Interviewer: The target is small ribosomal subunit protein bS6 from Orientia tsutsugamushi: MRLYELVLIVRPELSSTEIDKLTDELTSIISNYEGKLVKHEYWGMRSLAYKINRNQRAHYIMLAISANNNILQKLKNKIKNNLEIIRSRFIKVKEISQTTSPILKNQSLEQTAIDVTS

The starting binder is this nanobody: EVQLVESGGGLVQPGGSLRLSCAASGFDYSILAMGWFRQAPGQEREFVALISRLTGGTDYSDSAKGRFTISRDNAKNTVYLQMNSLKPEDTGVYFCAATVRFKGRRSPSAVKYWGQGTQVTVSS

A model of the two together, with the target as the first chain:
Amino acid sequence: MRLYELVLIVRPELSSTEIDKLTDELTSIISNYEGKLVKHEYWGMRSLAYKINRNQRAHYIMLAISANNNILQKLKNKIKNNLEIIRSRFIKVKEISQTTSPILKNQSLEQTAIDVTS
Amino acid sequence: EVQLVESGGGLVQPGGSLRLSCAASGFDYSILAMGWFRQAPGQEREFVALISRLTGGTDYSDSAKGRFTISRDNAKNTVYLQMNSLKPEDTGVYFCAATVRFKGRRSPSAVKYWGQGTQVTVSS
């Protein structure tokens, strides 16, 4: 098992309930194959990095997970088959902070572009 | 282990208001939502309201919608239920609950942690 931050970029039309449902589906895969959800954060509605659709926005969700390659492949397949997920990115990390991520610590959070490639 | 401690219950006249609080101690990342169920004498526990830990999205029973407001204070790890326009049928024991599943989240079976309950009595 290794540690990852999974960033999900999701269509802006989804409600909070639909985001919670989507997140539960992914975390259920993780737990079913003996992985762990270590932390989750909703990073809010943000503008996309690329200016092709300059006003396009998306929901940004972070899942900090403990997973092996089998779990990662199952997650990638689930994500690939989900039309509501625009982009995903797995970032391998050495540790997962138990405190709130920097993007959420400042009450003046600004819309920022993040890397959306997977 | 997580412990849930409710407060704010009491006796109130019809049309009155109460604010319930639920302070959570301990830690469990599997909790998806926190909220409230209630139980009248001789009845099963019924869903009242939930708020998502991830998104802050809210869900209300038909009887609560429009009269009750669930909210949270993440810094204090506390969930609140503002109950307005109270009716005698709202009388019961109100339990703080932490759910671990999205599917069936309105069911007591999705609840991993229960508080001890706080009595709400609406009577003239």
């Amino acid at each position: 098992m290794r540690l990852y931050e999974l960033v999900l970029i999701v269509r802006p039309e989804l409600s909070s309930t639909e985001i919670d449902k989507l997140t539960d589906e992914l975390t259920s895969i993780i737990s079913n194959y003996e992985g762990k959800l270590v932390k989750h954060e909703y990073w809010g509605m943000r503008s996309l990095a690329y200016k092709i659709n300059r006003n396009q926005r998306a929901h940004y969700i972070m899942l900090a997970i403990s997973a092996n390659n089998n779990i990662l492949q199952k997650l990638k397949n689930k994500i690939k088959n989900n039309l509501e997920i625009i982009r995903s990115r797995f970032i391998k990390v050495k540790e997962i902070s138990q405190t709130t991520s920097p993007i959420l610590k400042n009450q003046s959070l600004e819309q920022t572009a993040i890397d959306v490639t997977s | 282990e997580v412990q849930l401690v409710e407060s704010g219950g009491g006796l109130v006249q019809p049309g009155g208001s109460l604010r319930l609080s639920c302070a959570a101690s301990g830690f469990d990342y599997s909790i998806l939502a926190m909220g409230w169920f209630r139980q009248a004498p001789g009845q099963e526990r019924e869903f009242v309201a939930l708020i998502s830990r991830l998104t802050g999205g809210t869900d209300y029973s038909d009887s609560a919608k429009g009269r009750f407001t669930i909210s949270r204070d993440n810094a204090k790890n506390t969930v609140y239920l503002q109950m307005n326009s109270l009716k005698p049928e709202d009388t019961g024991v109100y339990f703080c609950a932490a759910t671990v599943r999205f599917k069936g989240r309105r069911s007591p079976s999705a609840v991993k942690y229960w508080g001890q309950g706080t009595q709400v009595t609406v009577s003239s």

Where do they meet?

Designer: Every structure and outcome here is a model's prediction, not a laboratory measurement. Numbering runs sequentially along each chain. The site spans a target helix carrying Asp20 and Asp24, a neighboring strand from Leu37 to Tyr42, and a loop around Gln98. In the binder's CDR2, Ser52 and Thr55 hydrogen-bond to target Asp20, while Leu54 nestles against target Thr23, His40, Glu41 and Tyr42. CDR1 Leu32 and CDR3 Phe102 rest on the helix, and CDR1 Tyr29 reaches the strand and loop.

Interviewer: What is the predicted effect of L32R with F102Y on binding?

Designer: Negative. Binder Leu32 rests against target Asp24, whereas arginine forms a salt bridge with it and hydrogen-bonds to target Thr27. Binder Tyr102 gains a backbone hydrogen bond to that aspartate but loses phenylalanine's contact with target Lys21. This design alone cannot show which mutation is responsible. The starting sequence remains the template, meaning the best design so far, on which new mutations are made.

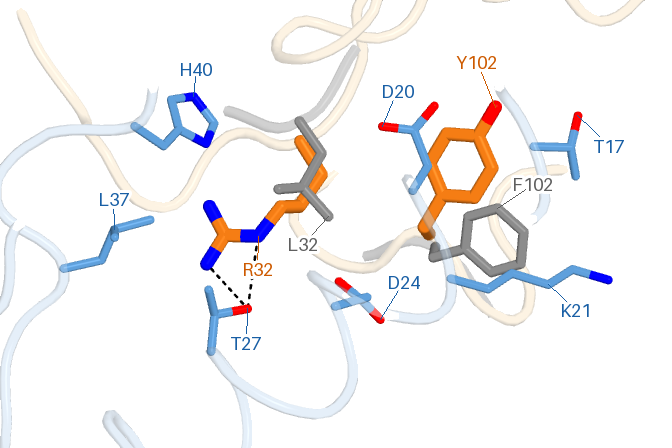
L32R and F102Y near target Asp20, Lys21, Asp24 and Thr27, with old side chains gray, new ones orange and target residues blue. These views use one predicted model apiece and draw its polar contacts as dashes; the description keeps to bonds found in a majority of the models.

Interviewer: Is F27G with F102S a predicted improvement over the template?

Designer: No, it's a step backward. Binder Phe102 lies across target Thr17, Asp20, Lys21 and Asp24, while serine keeps only the lysine contact. That lost coverage is a plausible cause. Binder position 27 has no stable target contact before or after, though glycine might loosen CDR1.

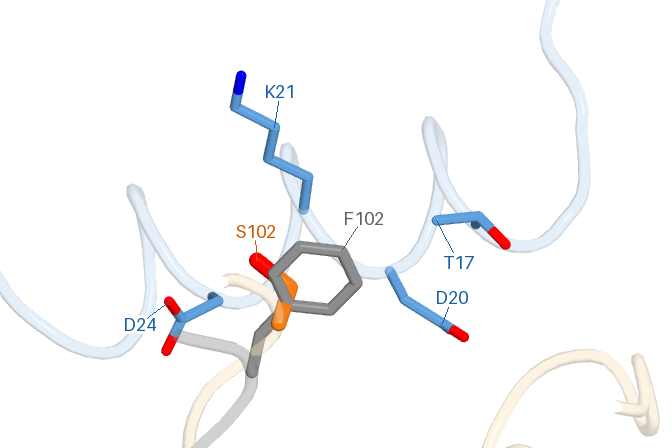
F102S beside target Thr17, Asp20, Lys21 and Asp24.

Interviewer: Should we expect the Y29S design to bind worse than the template?

Designer: No, about the same. Binder Tyr29 touches target Val38 and hydrogen-bonds to target Gln98; serine instead bonds to the backbone of target Leu37. The new bond may offset the losses, and the template stays.

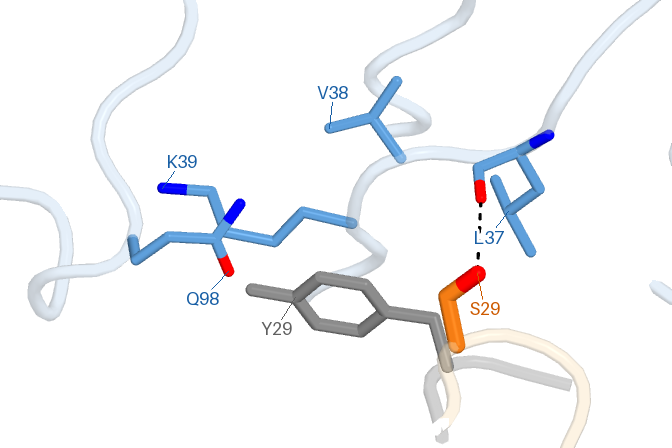
Y29S near target Leu37, Val38, Lys39 and Gln98.

Interviewer: True or false: R53I weakens predicted binding.

Designer: True, by a lot. Binder Arg53 only grazes target His40, and isoleucine settles against it. However, binder Tyr29 leaves target Val38 and Gln98 for Gly35 and Lys36, and binder Thr55 loses its packing against target Asp20. The local gain seems to come at the expense of the surrounding fit.

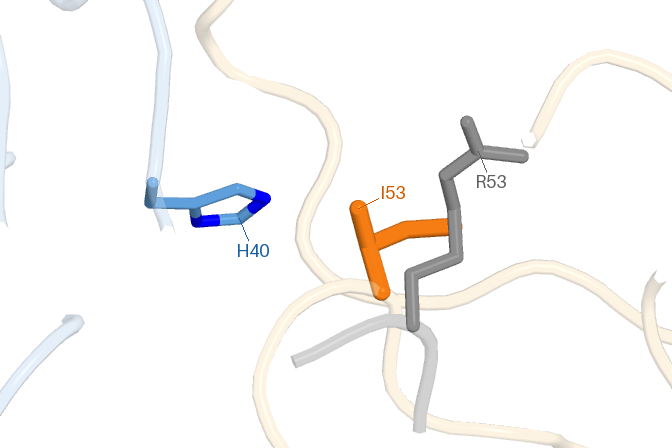
R53I beside target His40.

Interviewer: Should I prioritize L32R alone when choosing binders to make?

Designer: There's no particular reason; predicted binding is unchanged. Arginine keeps leucine's contact with target Asp24, adding a salt bridge there and a hydrogen bond to target Thr27. Meanwhile, binder Tyr29 trades target Val38 and Gln98 for Lys36 and Leu37, perhaps cancelling the benefit. This suggests F102Y is the liability in the earlier pair, at least alongside arginine.

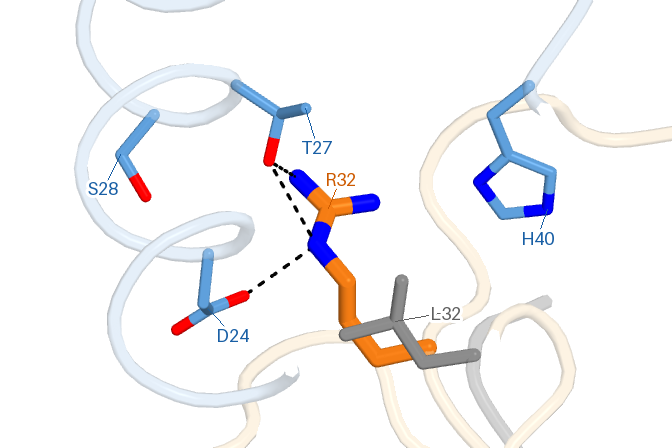
L32R near target Asp24, Thr27, Ser28 and His40.

Interviewer: What is the modelled effect of T55Y on binding?

Designer: Strongly negative. Binder Thr55 fits against target Ser16, Ile19 and Asp20 and hydrogen-bonds to the aspartate. With tyrosine, no reliable arrangement emerges, so its contacts are unknown. The ring may simply be too large for this spot.

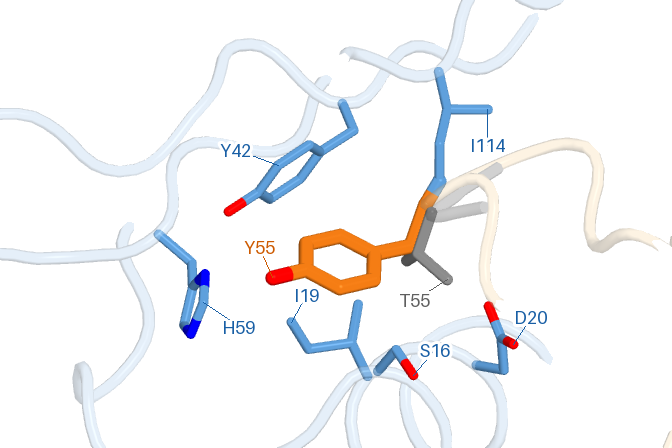
T55Y with target Ser16, Ile19, Asp20 and Tyr42.

Interviewer: Does L32K with F102W improve on the template's predicted binding?

Designer: No, it's on par, so neither is adopted here. Lysine replaces leucine's packing against target Asp24 with a salt bridge, hydrogen-bonds to target Thr27 and touches target His40. Tryptophan loses phenylalanine's contact with target Thr17, while the backbones of binder Trp102 and Lys103 bond to target Asp24. The added polar contacts may only repay the cost of shedding water.

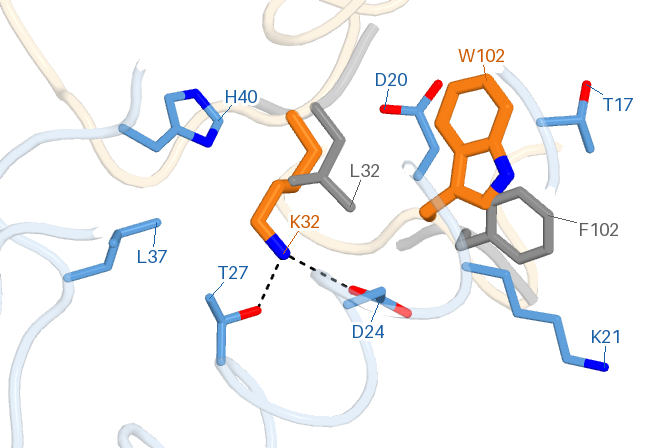
L32K and F102W near target Asp20, Lys21, Asp24, Thr27 and His40.

Interviewer: Is the Y29D design expected to bind worse than the template?

Designer: Yes, far worse. Aspartate keeps tyrosine's contact with target Val38 but swaps the bond to target Gln98 for one to the backbone of target Lys39. Binder Thr55 also loses its packing against target Asp20, although new bonds form to target His40. Since serine is tolerated, losing the ring is an unlikely explanation; partly burying a negative charge may be the trouble.

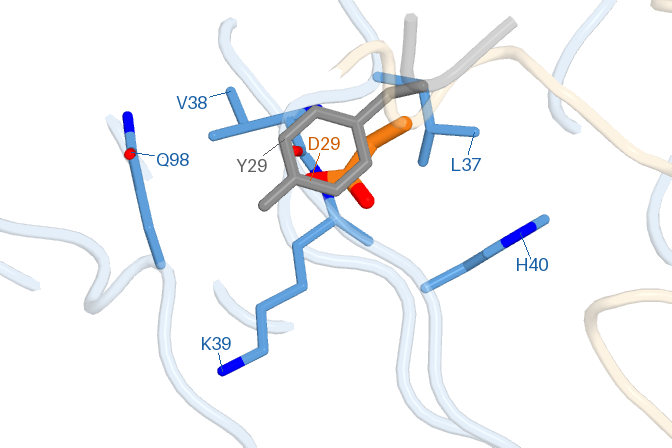
Y29D near target Val38, Lys39, His40 and Gln98.

Interviewer: True or false: L32A with F102W makes a weaker binder in the predictions.

Designer: False, it becomes stronger, and this is the new template. The binder shifts, and its Ala32 gives up leucine's contact with target Asp24, merely brushing target His40. Binder Trp102 lies against target Asp20 and Asp24, without phenylalanine's reach to Thr17 and Lys21. Target Asp24 now meets binder Arg101 and takes backbone hydrogen bonds from binder Trp102 and Lys103. Alanine fares better than lysine alongside the same tryptophan, perhaps by leaving CDR3 room, but neither mutation has appeared alone.

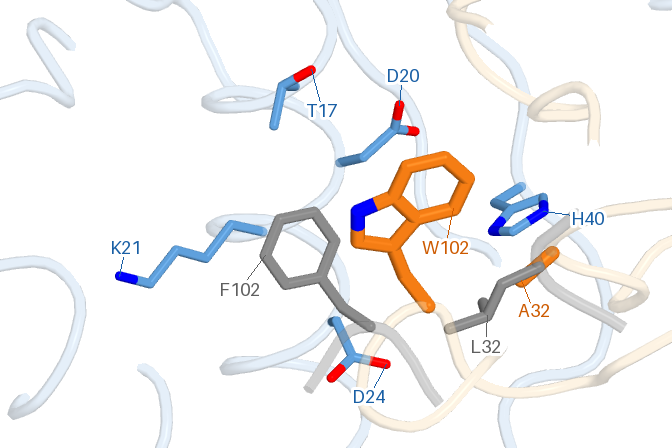
L32A and F102W near target Asp20, Asp24 and His40.

Interviewer: Should I prioritize W102N?

Designer: No, deprioritize it; predicted binding falls sharply. Asparagine keeps the contact with target Asp20 and the backbone bond to target Asp24, even adding a side-chain bond there. But the binder moves, and target Asp24 loses its salt bridge with binder Arg101 and its bond to binder Lys103. The large ring probably helps hold CDR3 in place.

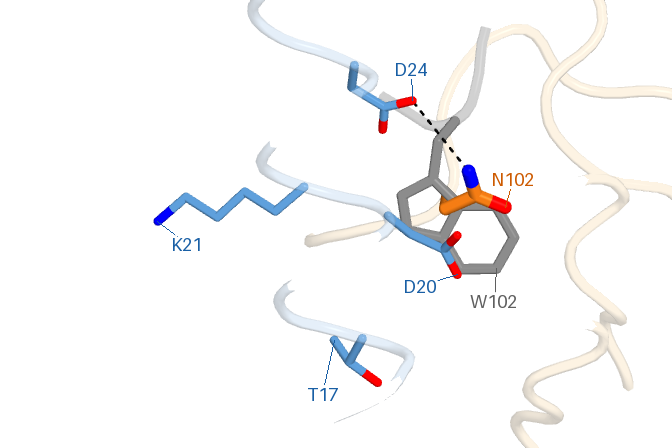
W102N beside target Thr17, Asp20, Lys21 and Asp24.

Interviewer: How does V100G affect computed binding?

Designer: Negatively. Neither valine nor glycine at binder position 100 holds a lasting target contact, yet the binder repositions and CDR1 picks up the target's terminal Thr117 and Ser118. Valine may support a CDR3 shape that flexible glycine cannot maintain.

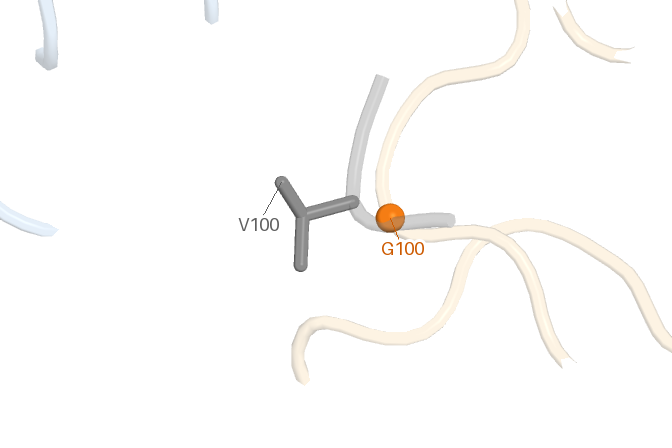
V100G in the binder, with no target residue close enough to draw.

Interviewer: Is D28T a predicted improvement over the template?

Designer: Yes, an improvement, and it is carried forward. Binder position 28 makes no consistent target contact either way, but its neighbors gain some: Phe27 meets target Gln98, while Tyr29 touches target Thr99 and bonds to the backbone of target Thr100. The effect looks indirect, perhaps through the shape or charge of CDR1.

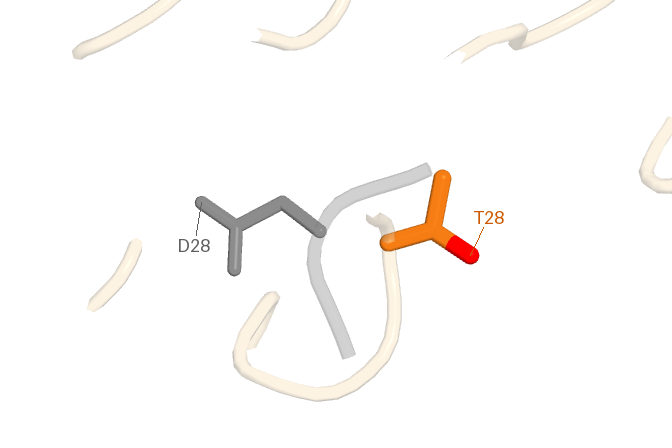
D28T in the binder, with no target residue near enough to show.

Interviewer: Should we expect the F27W design to bind worse than this template?

Designer: No, slightly better, so it becomes the template. Like phenylalanine, binder Trp27 rests against target Val38 and Gln98, but its ring NH also donates a hydrogen bond to the valine's backbone. Binder Leu54 gains contact with target Ile61, while binder Tyr29 loses its bond to target Thr100, a trade that may keep the gain small.

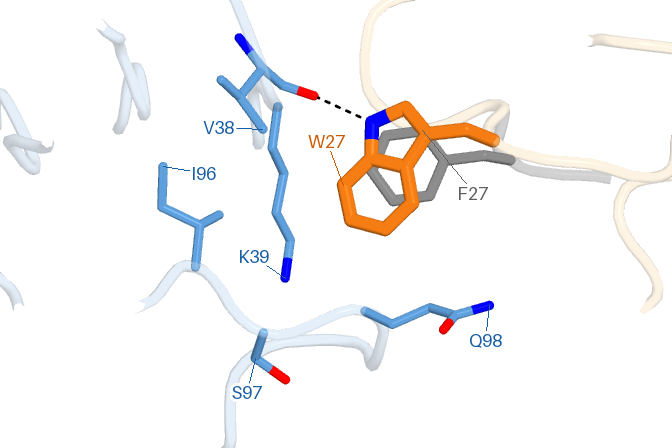
F27W near target Val38, Lys39, Ile96 and Gln98.

Interviewer: True or false: W27Q weakens modelled binding.

Designer: True, it becomes weaker. Glutamine loses tryptophan's hold on target Val38 and only skims target Gln98, and binder Leu54 parts from target Ile61. New bonds from binder Tyr29 to target Thr100 apparently don't compensate. Glutamine can donate hydrogen bonds too, so the broad ring probably matters.

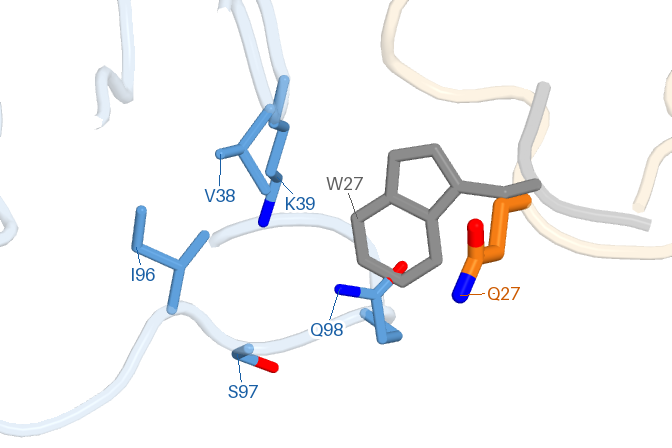
W27Q near target Val38, Lys39, Ile96 and Gln98.

Interviewer: Does A32K deserve priority?

Designer: No, predicted binding falls. Where alanine hardly reaches target His40, lysine presses against it and hydrogen-bonds to target Thr27, but binder Leu54 loses target Ile61. As in the paired designs, alanine beats lysine when binder Trp102 is present, possibly because the longer chain disturbs how the other loops sit.

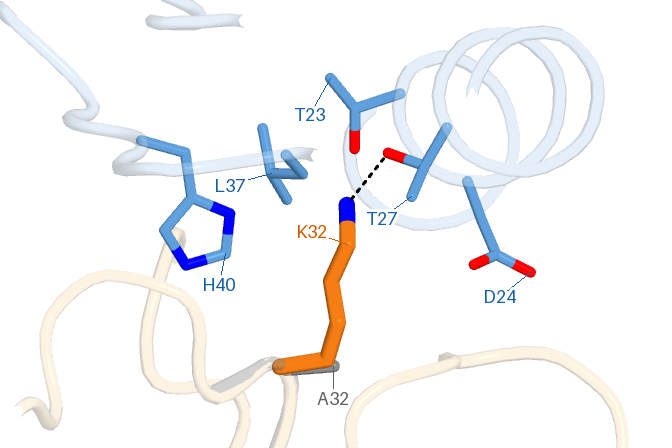
A32K near target Thr23, Asp24, Thr27 and His40.

Interviewer: What is the predicted effect of W27L on binding?

Designer: Negative. Leucine keeps none of tryptophan's contacts with target Val38 and Gln98. Binder Tyr29 moves onto that valine, losing target Gln98 and its backbone pairing with target His40. Hydrophobic character alone seems insufficient here.

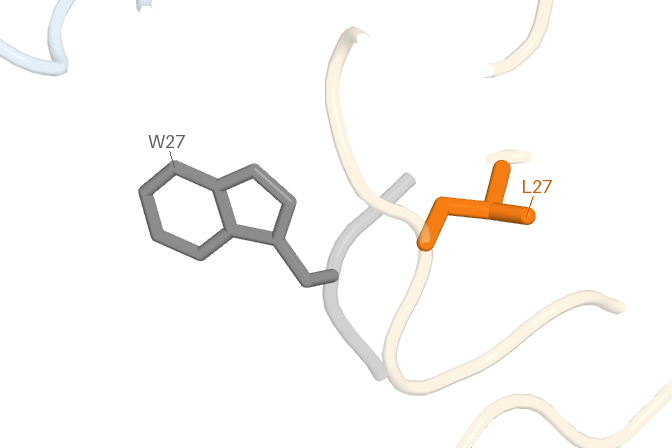
W27L with the old binder laid onto the new pose and no target residue close enough to draw.

Interviewer: Which design comes out best overall?

Designer: The one carrying F27W, D28T, L32A and F102W. It is predicted to bind far better than the start, with a confidently modelled interface. Its sequence is: EVQLVESGGGLVQPGGSLRLSCAASGWTYSIAAMGWFRQAPGQEREFVALISRLTGGTDYSDSAKGRFTISRDNAKNTVYLQMNSLKPEDTGVYFCAATVRWKGRRSPSAVKYWGQGTQVTVSS

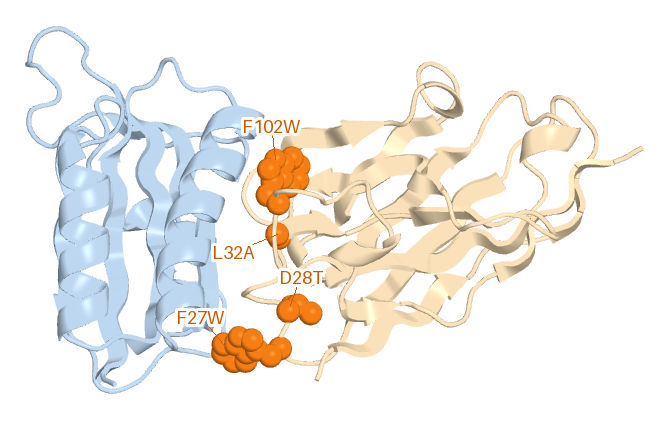
The whole final complex, with the target pale blue, the binder pale orange and the side chains changed by F27W, D28T, L32A and F102W as orange spheres.

Interviewer: What does this target want from a binder?

Designer: On the helix, the predictions favor polar partners for the aspartates, with packing alongside. Small hydroxyl side chains at binder positions 52 and 55 serve target Asp20. Binder Arg101 and the CDR3 backbone engage target Asp24, best with tryptophan at binder position 102 paired with alanine at 32. Hydrophobic binder Leu54 bridges helix and strand.

Along the strand and loop, they favor tryptophan at binder position 27, narrowly over phenylalanine, and threonine over aspartate at 28. The backbones of binder Tyr29 and Ile31 hydrogen-bond to target His40.

In the binder, they argue against tyrosine at 55, isoleucine at 53, aspartate at 29, glycine at 100, and giving up the rings at 27 or 102. A positive side chain at 32 looks attractive beside the acidic helix, but brings no predicted gain. An added contact is best judged by what happens to the rest of the interface.